Side-chain edits in a minibinder against a CSL zinc finger

The binder covers a patch of strands and loops on a CSL zinc finger from the Terrabacteria group, where acidic side chains lie beside exposed aromatic rings and glycine-containing loops. All structures and binding outcomes here are computed predictions, not experimental measurements.

Target sequence: MRTQRVYSSQEYHSGYGAGDGDTERYEYLCPCGNGRVIEEHDNIPGFREHDVWLQCPECSKKYRLDASGSVRNWQLVKLSHKIN

Starting binder, 91 residues: QSFKEFLREFAGGRMSEEDIEEVERKLLYYGEVQREYWDEVDRISEKIVDELLRELRAKLGRHHIVRSAMRDVMLKIHKEVFEERMRALSQ

The two are predicted to dock like this:
């Protein structure tokens, strides 16, 4: 599942022309509303990293993040409770 | 912030406007050469960064904290390389 986005920003990094870049940050409500899903992208020559994480202790007991397709298309997935 | 404003701050008042214009012209000339350089930096740094993050994530589980620190190091390196080139151009 996707949740509501509640914050977005871009921090610009001067690379003095061809080396310019940014870091994108997005924050979304976690399912209980007391925490966040945080999504970050570094778009900098030499440092192109992407990350998403769930910042809520209670929701981390019930959900995991699936970003296997891409970090931008992350999904919260309920943890499986298999009996037997 | 424009590139000329950065040069004025970096030089601390030790460059004339004519010198600033000359440095800007030289950097525009080196901009095309720098594109090939930045492409190679991208390729090499991506491999190193990915290896380090993989190892630290496996050991520490704090990928986003390590990623942020490594970003700051890379930005510092980019700035130091640029400042070295600027000093060489002003000689």
């Amino acid at each position: 599942m996707r949740t509501q986005r509640v914050y977005s920003s871009q921090e610009y990094h001067s690379g003095y022309g061809a080396g310019d870049g940014d870091t994108e940050r997005y924050e979304y409500l976690c399912p209980c509303g007391n925490g966040r899903v945080i999504e970050e992208h570094d778009n900098i020559p030499g440092f192109r990293e992407h990350d998403v994480w769930l910042q809520c202790p209670e929701c981390s007991k019930k959900y995991r993040l699936d970003a296997s397709g891409s970090v931008r298309n992350w999904q919260l997935v309920k943890l499986s409770h298999k009996i037997n | 912030q424009s590139f000329k404003e950065f040069l004025r701050e970096f030089a601390g008042g030790r460059m004339s406007e004519e010198d600033i214009e000359e440095v800007e012209r030289k950097l525009l000339y080196y901009g095309e050469v720098q594109r090939e350089y930045w492409d190679e930096v991208d390729r090499i740094s991506e491999k190193i960064v990915d290896e380090l993050l993989r190892e630290l994530r496996a050991k520490l589980g704090r990928h986003h904290i390590v990623r942020s620190a490594m970003r700051d190091v890379m930005l510092k390196i980019h700035k130091e390389v640029f400042e070295e080139r600027m000093r060489a151009l002003s000689q």

The binder meets this surface mainly through helices 3 and 4. Each mutant is made from the incumbent, the best binder so far, and compared with it.

Predicted binding to the target after His63Arg/His64Phe: reduced. Loop residue His63 only grazes target His50 and Asp51, while His64 on helix 4 rests against target Trp53 and has a backbone hydrogen bond to target Asp51. The mutant has no reliable placement, and neither edit can be blamed alone. Both are dropped.

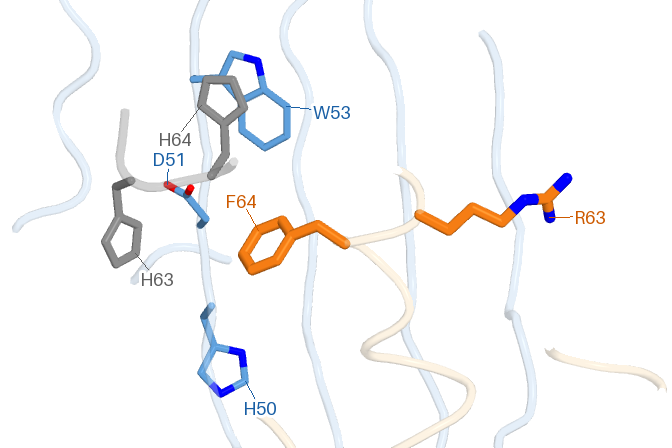
His63Arg/His64Phe overlaid on the earlier pose near target His50, Asp51 and Trp53, with old side chains gray, new ones orange and target residues blue. These views use one predicted model apiece and draw its polar contacts as dashes; the text counts only contacts that most of the models share.

Entry for Leu75Asp: relative to the incumbent, modelled binding deteriorates. Leu75 on helix 4 lies against target His13 and Ile44. No dependable pose emerges with aspartate, plausibly because burying a charge against isoleucine is costly. Leucine stays.

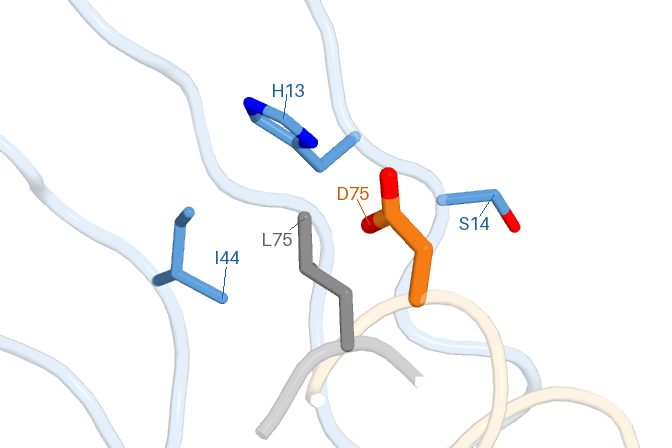
Leu75Asp beside target His13, Ser14 and Ile44.

Note on His78Phe: it greatly weakens predicted affinity. His78 on helix 4 hydrogen-bonds to the backbone of target Pro45. A phenyl ring cannot make that bond, which may matter, although the mutant's pose is too uncertain to tell. The incumbent stands.

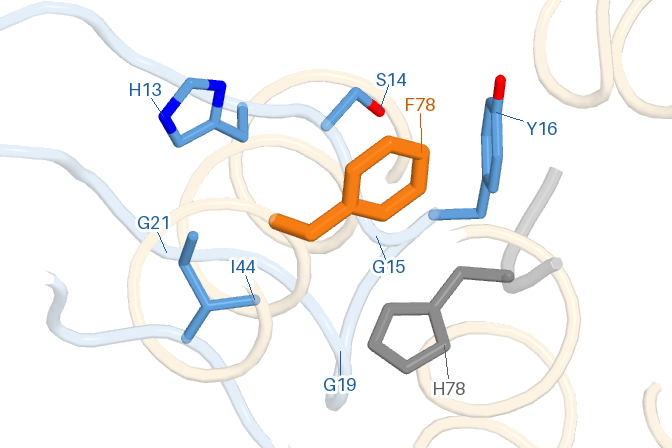
His78Phe overlaid on the earlier pose, near target His13, Tyr16 and Ile44.

Computed binding after Phe82Tyr: improved. Either ring on helix 4 sits against target Tyr16, so that contact alone does not explain the gain. Elsewhere, binder Trp38 now touches target Gly17, and binder Val41 meets target Pro45. Tyr82 is carried forward.

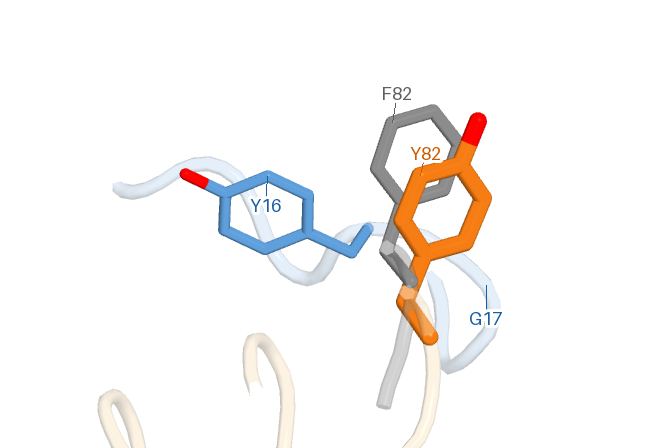
Phe82Tyr with target Tyr16 and Gly17.

Entry for Met70Leu/Arg71Pro: against the incumbent, expected binding deteriorates sharply. Both original helix 4 residues touch target Phe47, and Arg71 also contacts target Ile44 and forms a salt bridge with target Asp42. The mutant cannot be placed with confidence and is set aside. Proline removes the charge and probably distorts the helix, but its effect is not separated from leucine's.

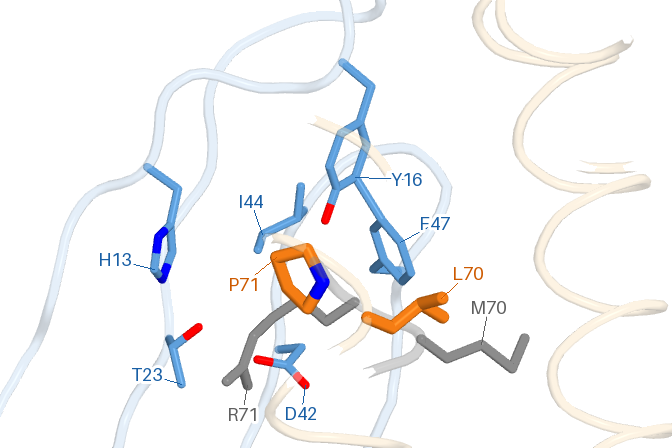
Met70Leu/Arg71Pro near target Asp42, Ile44 and Phe47.

Note on Leu53Met: it improves predicted affinity for the target. Leu53 on helix 3 contacts target Glu49, and the longer, flexible methionine also reaches target Phe47. Binder Arg57 gains a salt bridge to target Glu49 as well. Either may contribute, and Met53 is kept.

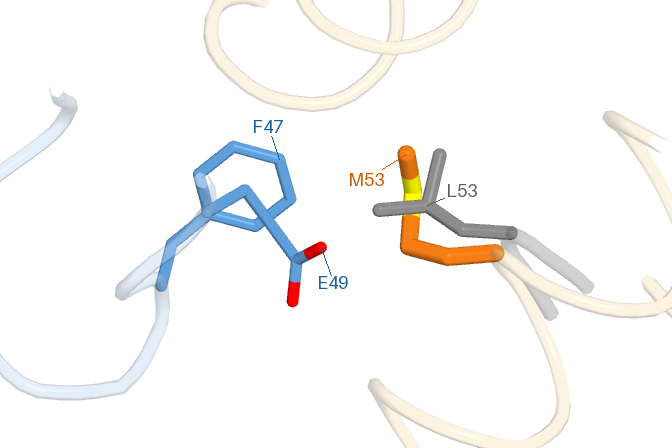
Leu53Met with target Phe47 and Glu49.

Modelled binding after Ser45Gly/Met74Ile: improved. Position 45 on helix 3 only brushes target Gly46, before and after, and position 74 on helix 4 remains against target Phe47. The branched, less flexible isoleucine may give that ring a firmer seat, but the contacts show no clear cause and neither edit can take the credit alone. Both enter the incumbent.

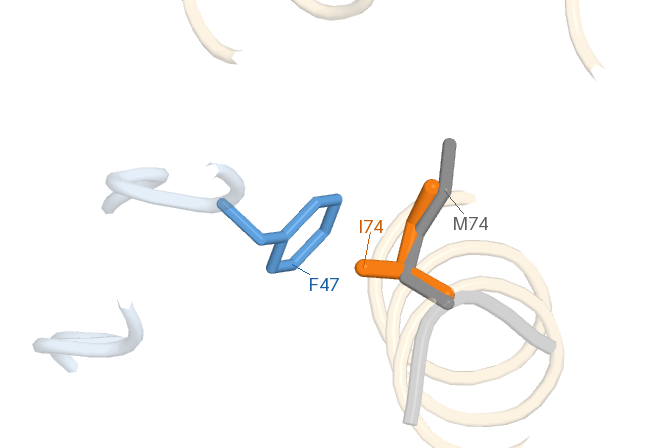
Met74Ile beside target Phe47.

Entry for Tyr30Gln/Arg67Asn: predicted binding falls far below the incumbent's. Tyr30 on helix 2 leans on target Gly46. Arg67 on helix 4 lies along target Phe47 and Glu49 and forms salt bridges with target Glu40, Asp42 and Asp51. A short, neutral asparagine cannot offset that acidic cluster, a likely cost, though the pose is unreliable and losing the tyrosine may matter too. Neither edit is kept.

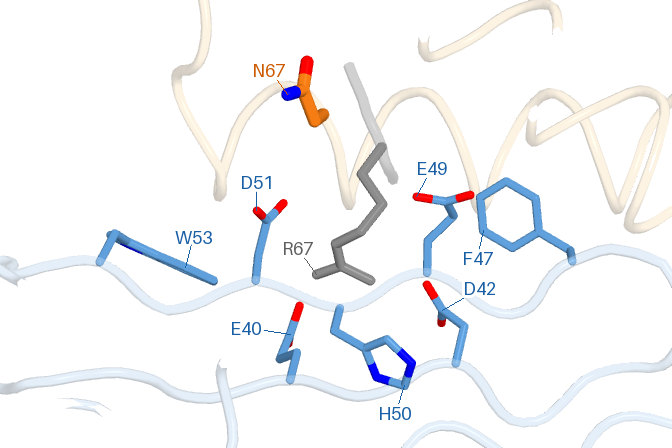
Arg67Asn overlaid on the earlier pose among target Glu40, Asp42, Phe47 and Asp51.

Note on Arg71Gln: it weakens computed affinity. Glutamine preserves this helix 4 position's contacts with target Ile44 and Phe47, and replaces the salt bridge to target Asp42 with hydrogen bonds to that residue and target Thr23. Binder Trp38 gains a hydrogen bond to the backbone of target Gly17, and binder Arg57 a salt bridge to target Asp51. A loss despite these additions suggests that the positive charge matters here, and arginine stays.

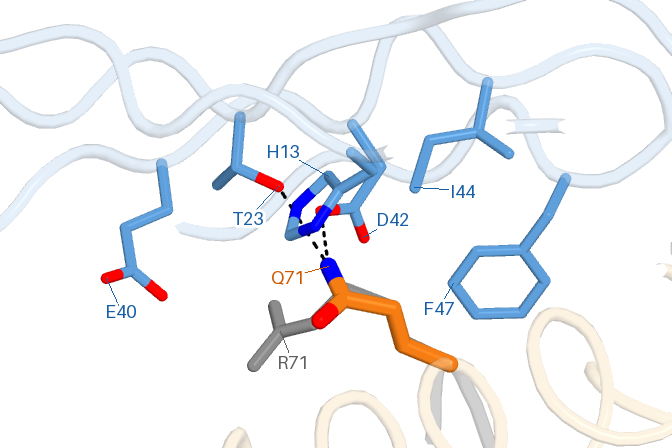
Arg71Gln with target Thr23, Asp42, Ile44 and Phe47.

Predicted binding after Arg57Asn: about unchanged. Arg57 on helix 3 pairs with target Glu49, whereas asparagine finds no lasting partner. Binder His64 regains its backbone hydrogen bond to target Asp51, so the salt bridge may be either compensated for or worth little. The incumbent keeps Arg57.

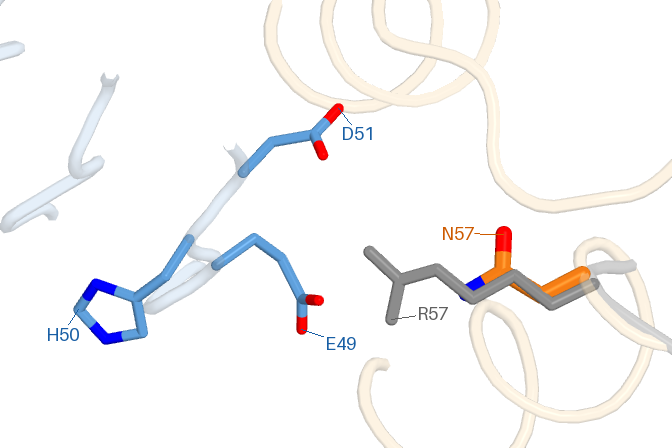
Arg57Asn near target Glu49, His50 and Asp51.

Entry for Glu46Gln: relative to the incumbent, modelled binding improves. Binder Glu46 on helix 3 simply rests against target Arg48. Glutamine lies across target Gly46, Phe47 and Arg48 and hydrogen-bonds to the backbone of the latter two. Its amide can donate as well as accept hydrogen bonds, which probably suits this exposed backbone better than a carboxylate does. Binder Tyr30 also gains a hydrogen bond to the backbone of target Gly46, while binder Trp38 loses touch with target Gly17. Gln46 is carried forward.

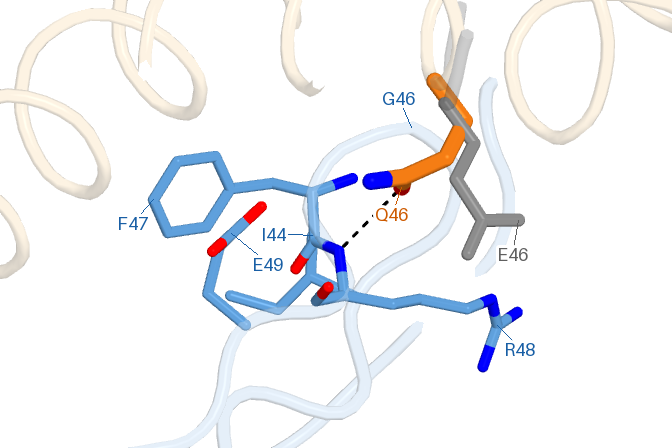
Glu46Gln alongside target Gly46, Phe47 and Arg48.

Note on Tyr30Thr/Ile74Met: it greatly weakens expected affinity. The small threonine on helix 2 gives up tyrosine's packing and hydrogen bond at target Gly46, while methionine on helix 4 still meets target Phe47. Elsewhere, binder Trp38 engages target Gly17 and binder Gln46 bonds to target Glu49, but binder Arg62 loses its hydrogen bond to target His50. The missing tyrosine is a plausible cause, yet Ile74Met also undoes part of an earlier gain, so the blame cannot be divided. Both are dropped.

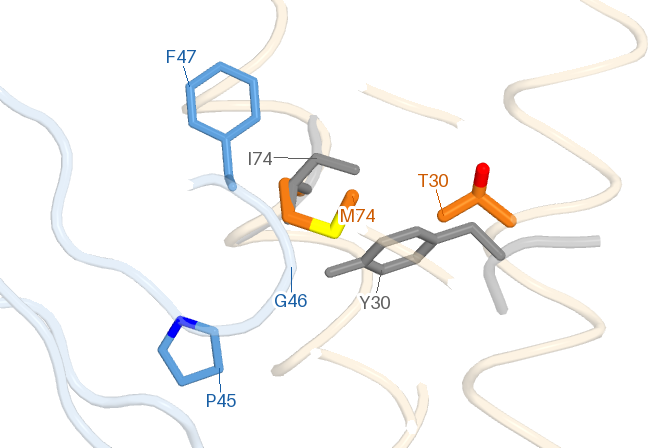
Tyr30Thr/Ile74Met around target Pro45, Gly46 and Phe47.

Computed binding after Arg62Glu: essentially unchanged. Arg62, in a binder loop, hydrogen-bonds to the backbone of target His50 and pairs with target Asp51, and glutamate holds neither. Meanwhile binder Trp38 touches target Gly17 and binder Gln46 bonds to target Glu49. Tolerance of a charge reversal suggests that these loop contacts are dispensable. The incumbent stands.

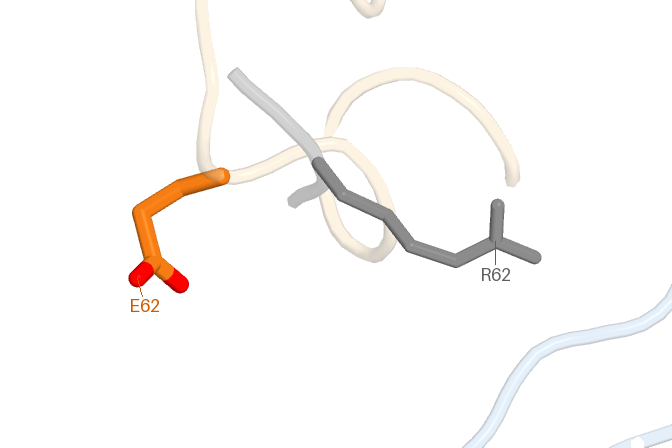
Arg62Glu with the earlier binder overlaid on the new pose and no target residue near enough to draw.

Entry for Val41Ala: predicted binding stays about level with the incumbent. Val41 on helix 3 touches target Ala18 and Pro45, which the shorter alanine no longer reaches consistently. That small nonpolar contact appears to add little. Valine remains.

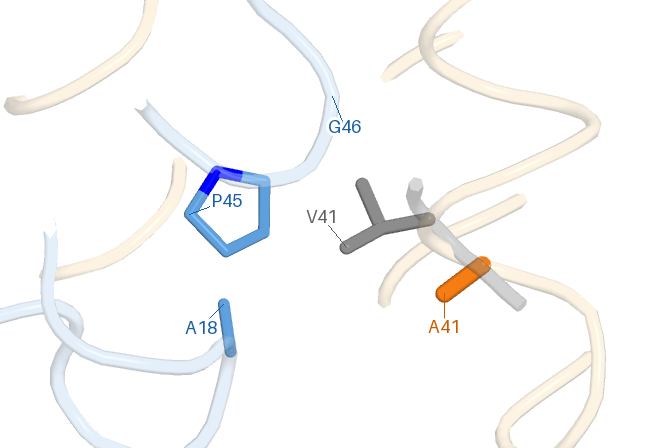
Val41Ala near target Ala18, Pro45 and Gly46.

Note on Met70Arg: it sharply weakens modelled affinity. Met70 on helix 4 offers a nonpolar surface to target Phe47, and with arginine there is no trustworthy pose. A charge beside that ring, and close to binder Arg67 and Arg71, is probably hard to accommodate even on an acidic target. Methionine stays.

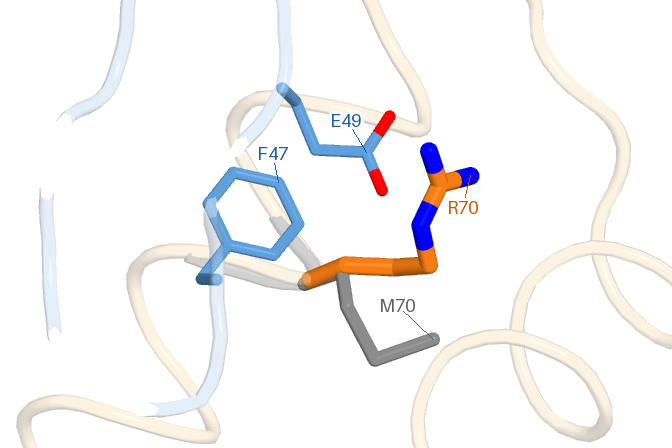
Met70Arg with target Phe47 and Glu49.

Predicted binding after Met53Asn: reduced. In the incumbent, Met53 on helix 3 only grazes target Glu49, whereas asparagine hydrogen-bonds to it. Binder Gln46 also bonds to that glutamate and binder Trp38 engages target Gly17, but binder Val41 parts from target Pro45 and binder Arg62 loses its bond to target His50. The contacts do not clearly explain the drop; methionine's nonpolar bulk and greater helix preference may support the binder's own fold. The edit is not kept.

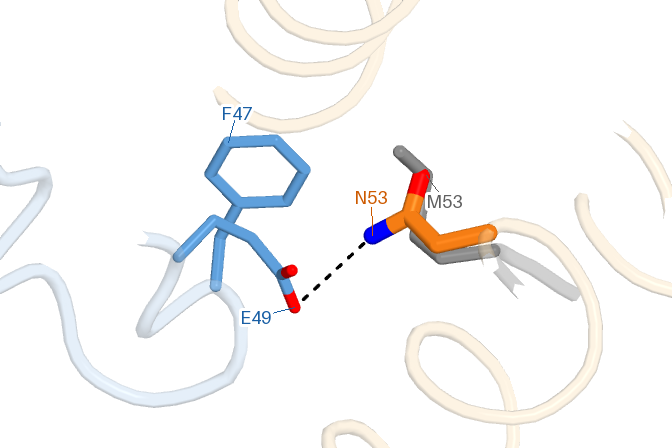
Met53Asn beside target Phe47 and Glu49.

The best design overall is Ser45Gly/Glu46Gln/Leu53Met/Met74Ile/Phe82Tyr. It is predicted to bind far better than the starting binder, and its interface is modelled with confidence.

Final binder: QSFKEFLREFAGGRMSEEDIEEVERKLLYYGEVQREYWDEVDRIGQKIVDELMRELRAKLGRHHIVRSAMRDVILKIHKEVYEERMRALSQ

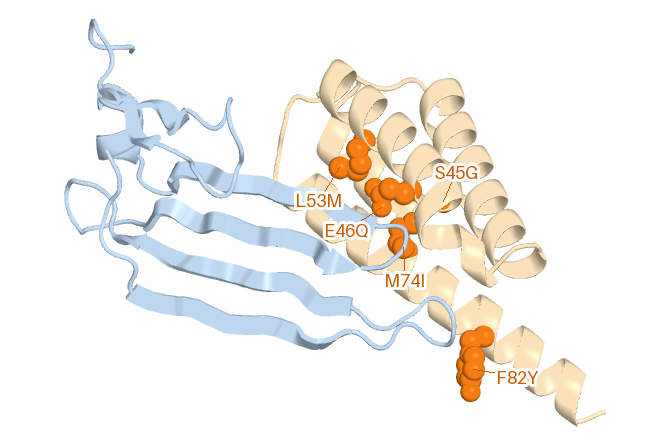
The whole final complex, with the target pale blue, the binder pale orange and side chains that differ from the start as orange spheres.

Against this target, the predictions favor nonpolar cover for target Phe47 and Ile44, supplied by binder Val49, Met70, Ile74 and Leu75. Beside it they favor positive charge, with binder Arg67 and Arg71 facing the acidic cluster of target Glu40, Asp42 and Asp51; only Arg71 is tested alone. The target backbone from Gly46 to Arg48 suits hydrogen-bonding side chains, namely glutamine at binder position 46 and probably tyrosine at 30. The predictions also prefer methionine at binder position 53, histidine over phenylalanine at 78, and tyrosine at 82 against target Tyr16. Binder positions 41, 57 and 62 each tolerate the edit tried there.

What the predictions disfavor is charge at binder positions 70 or 75, loss of the charge at 71, a short polar residue at 53 and, less certainly, proline within helix 4 or smaller side chains at 30 and 67.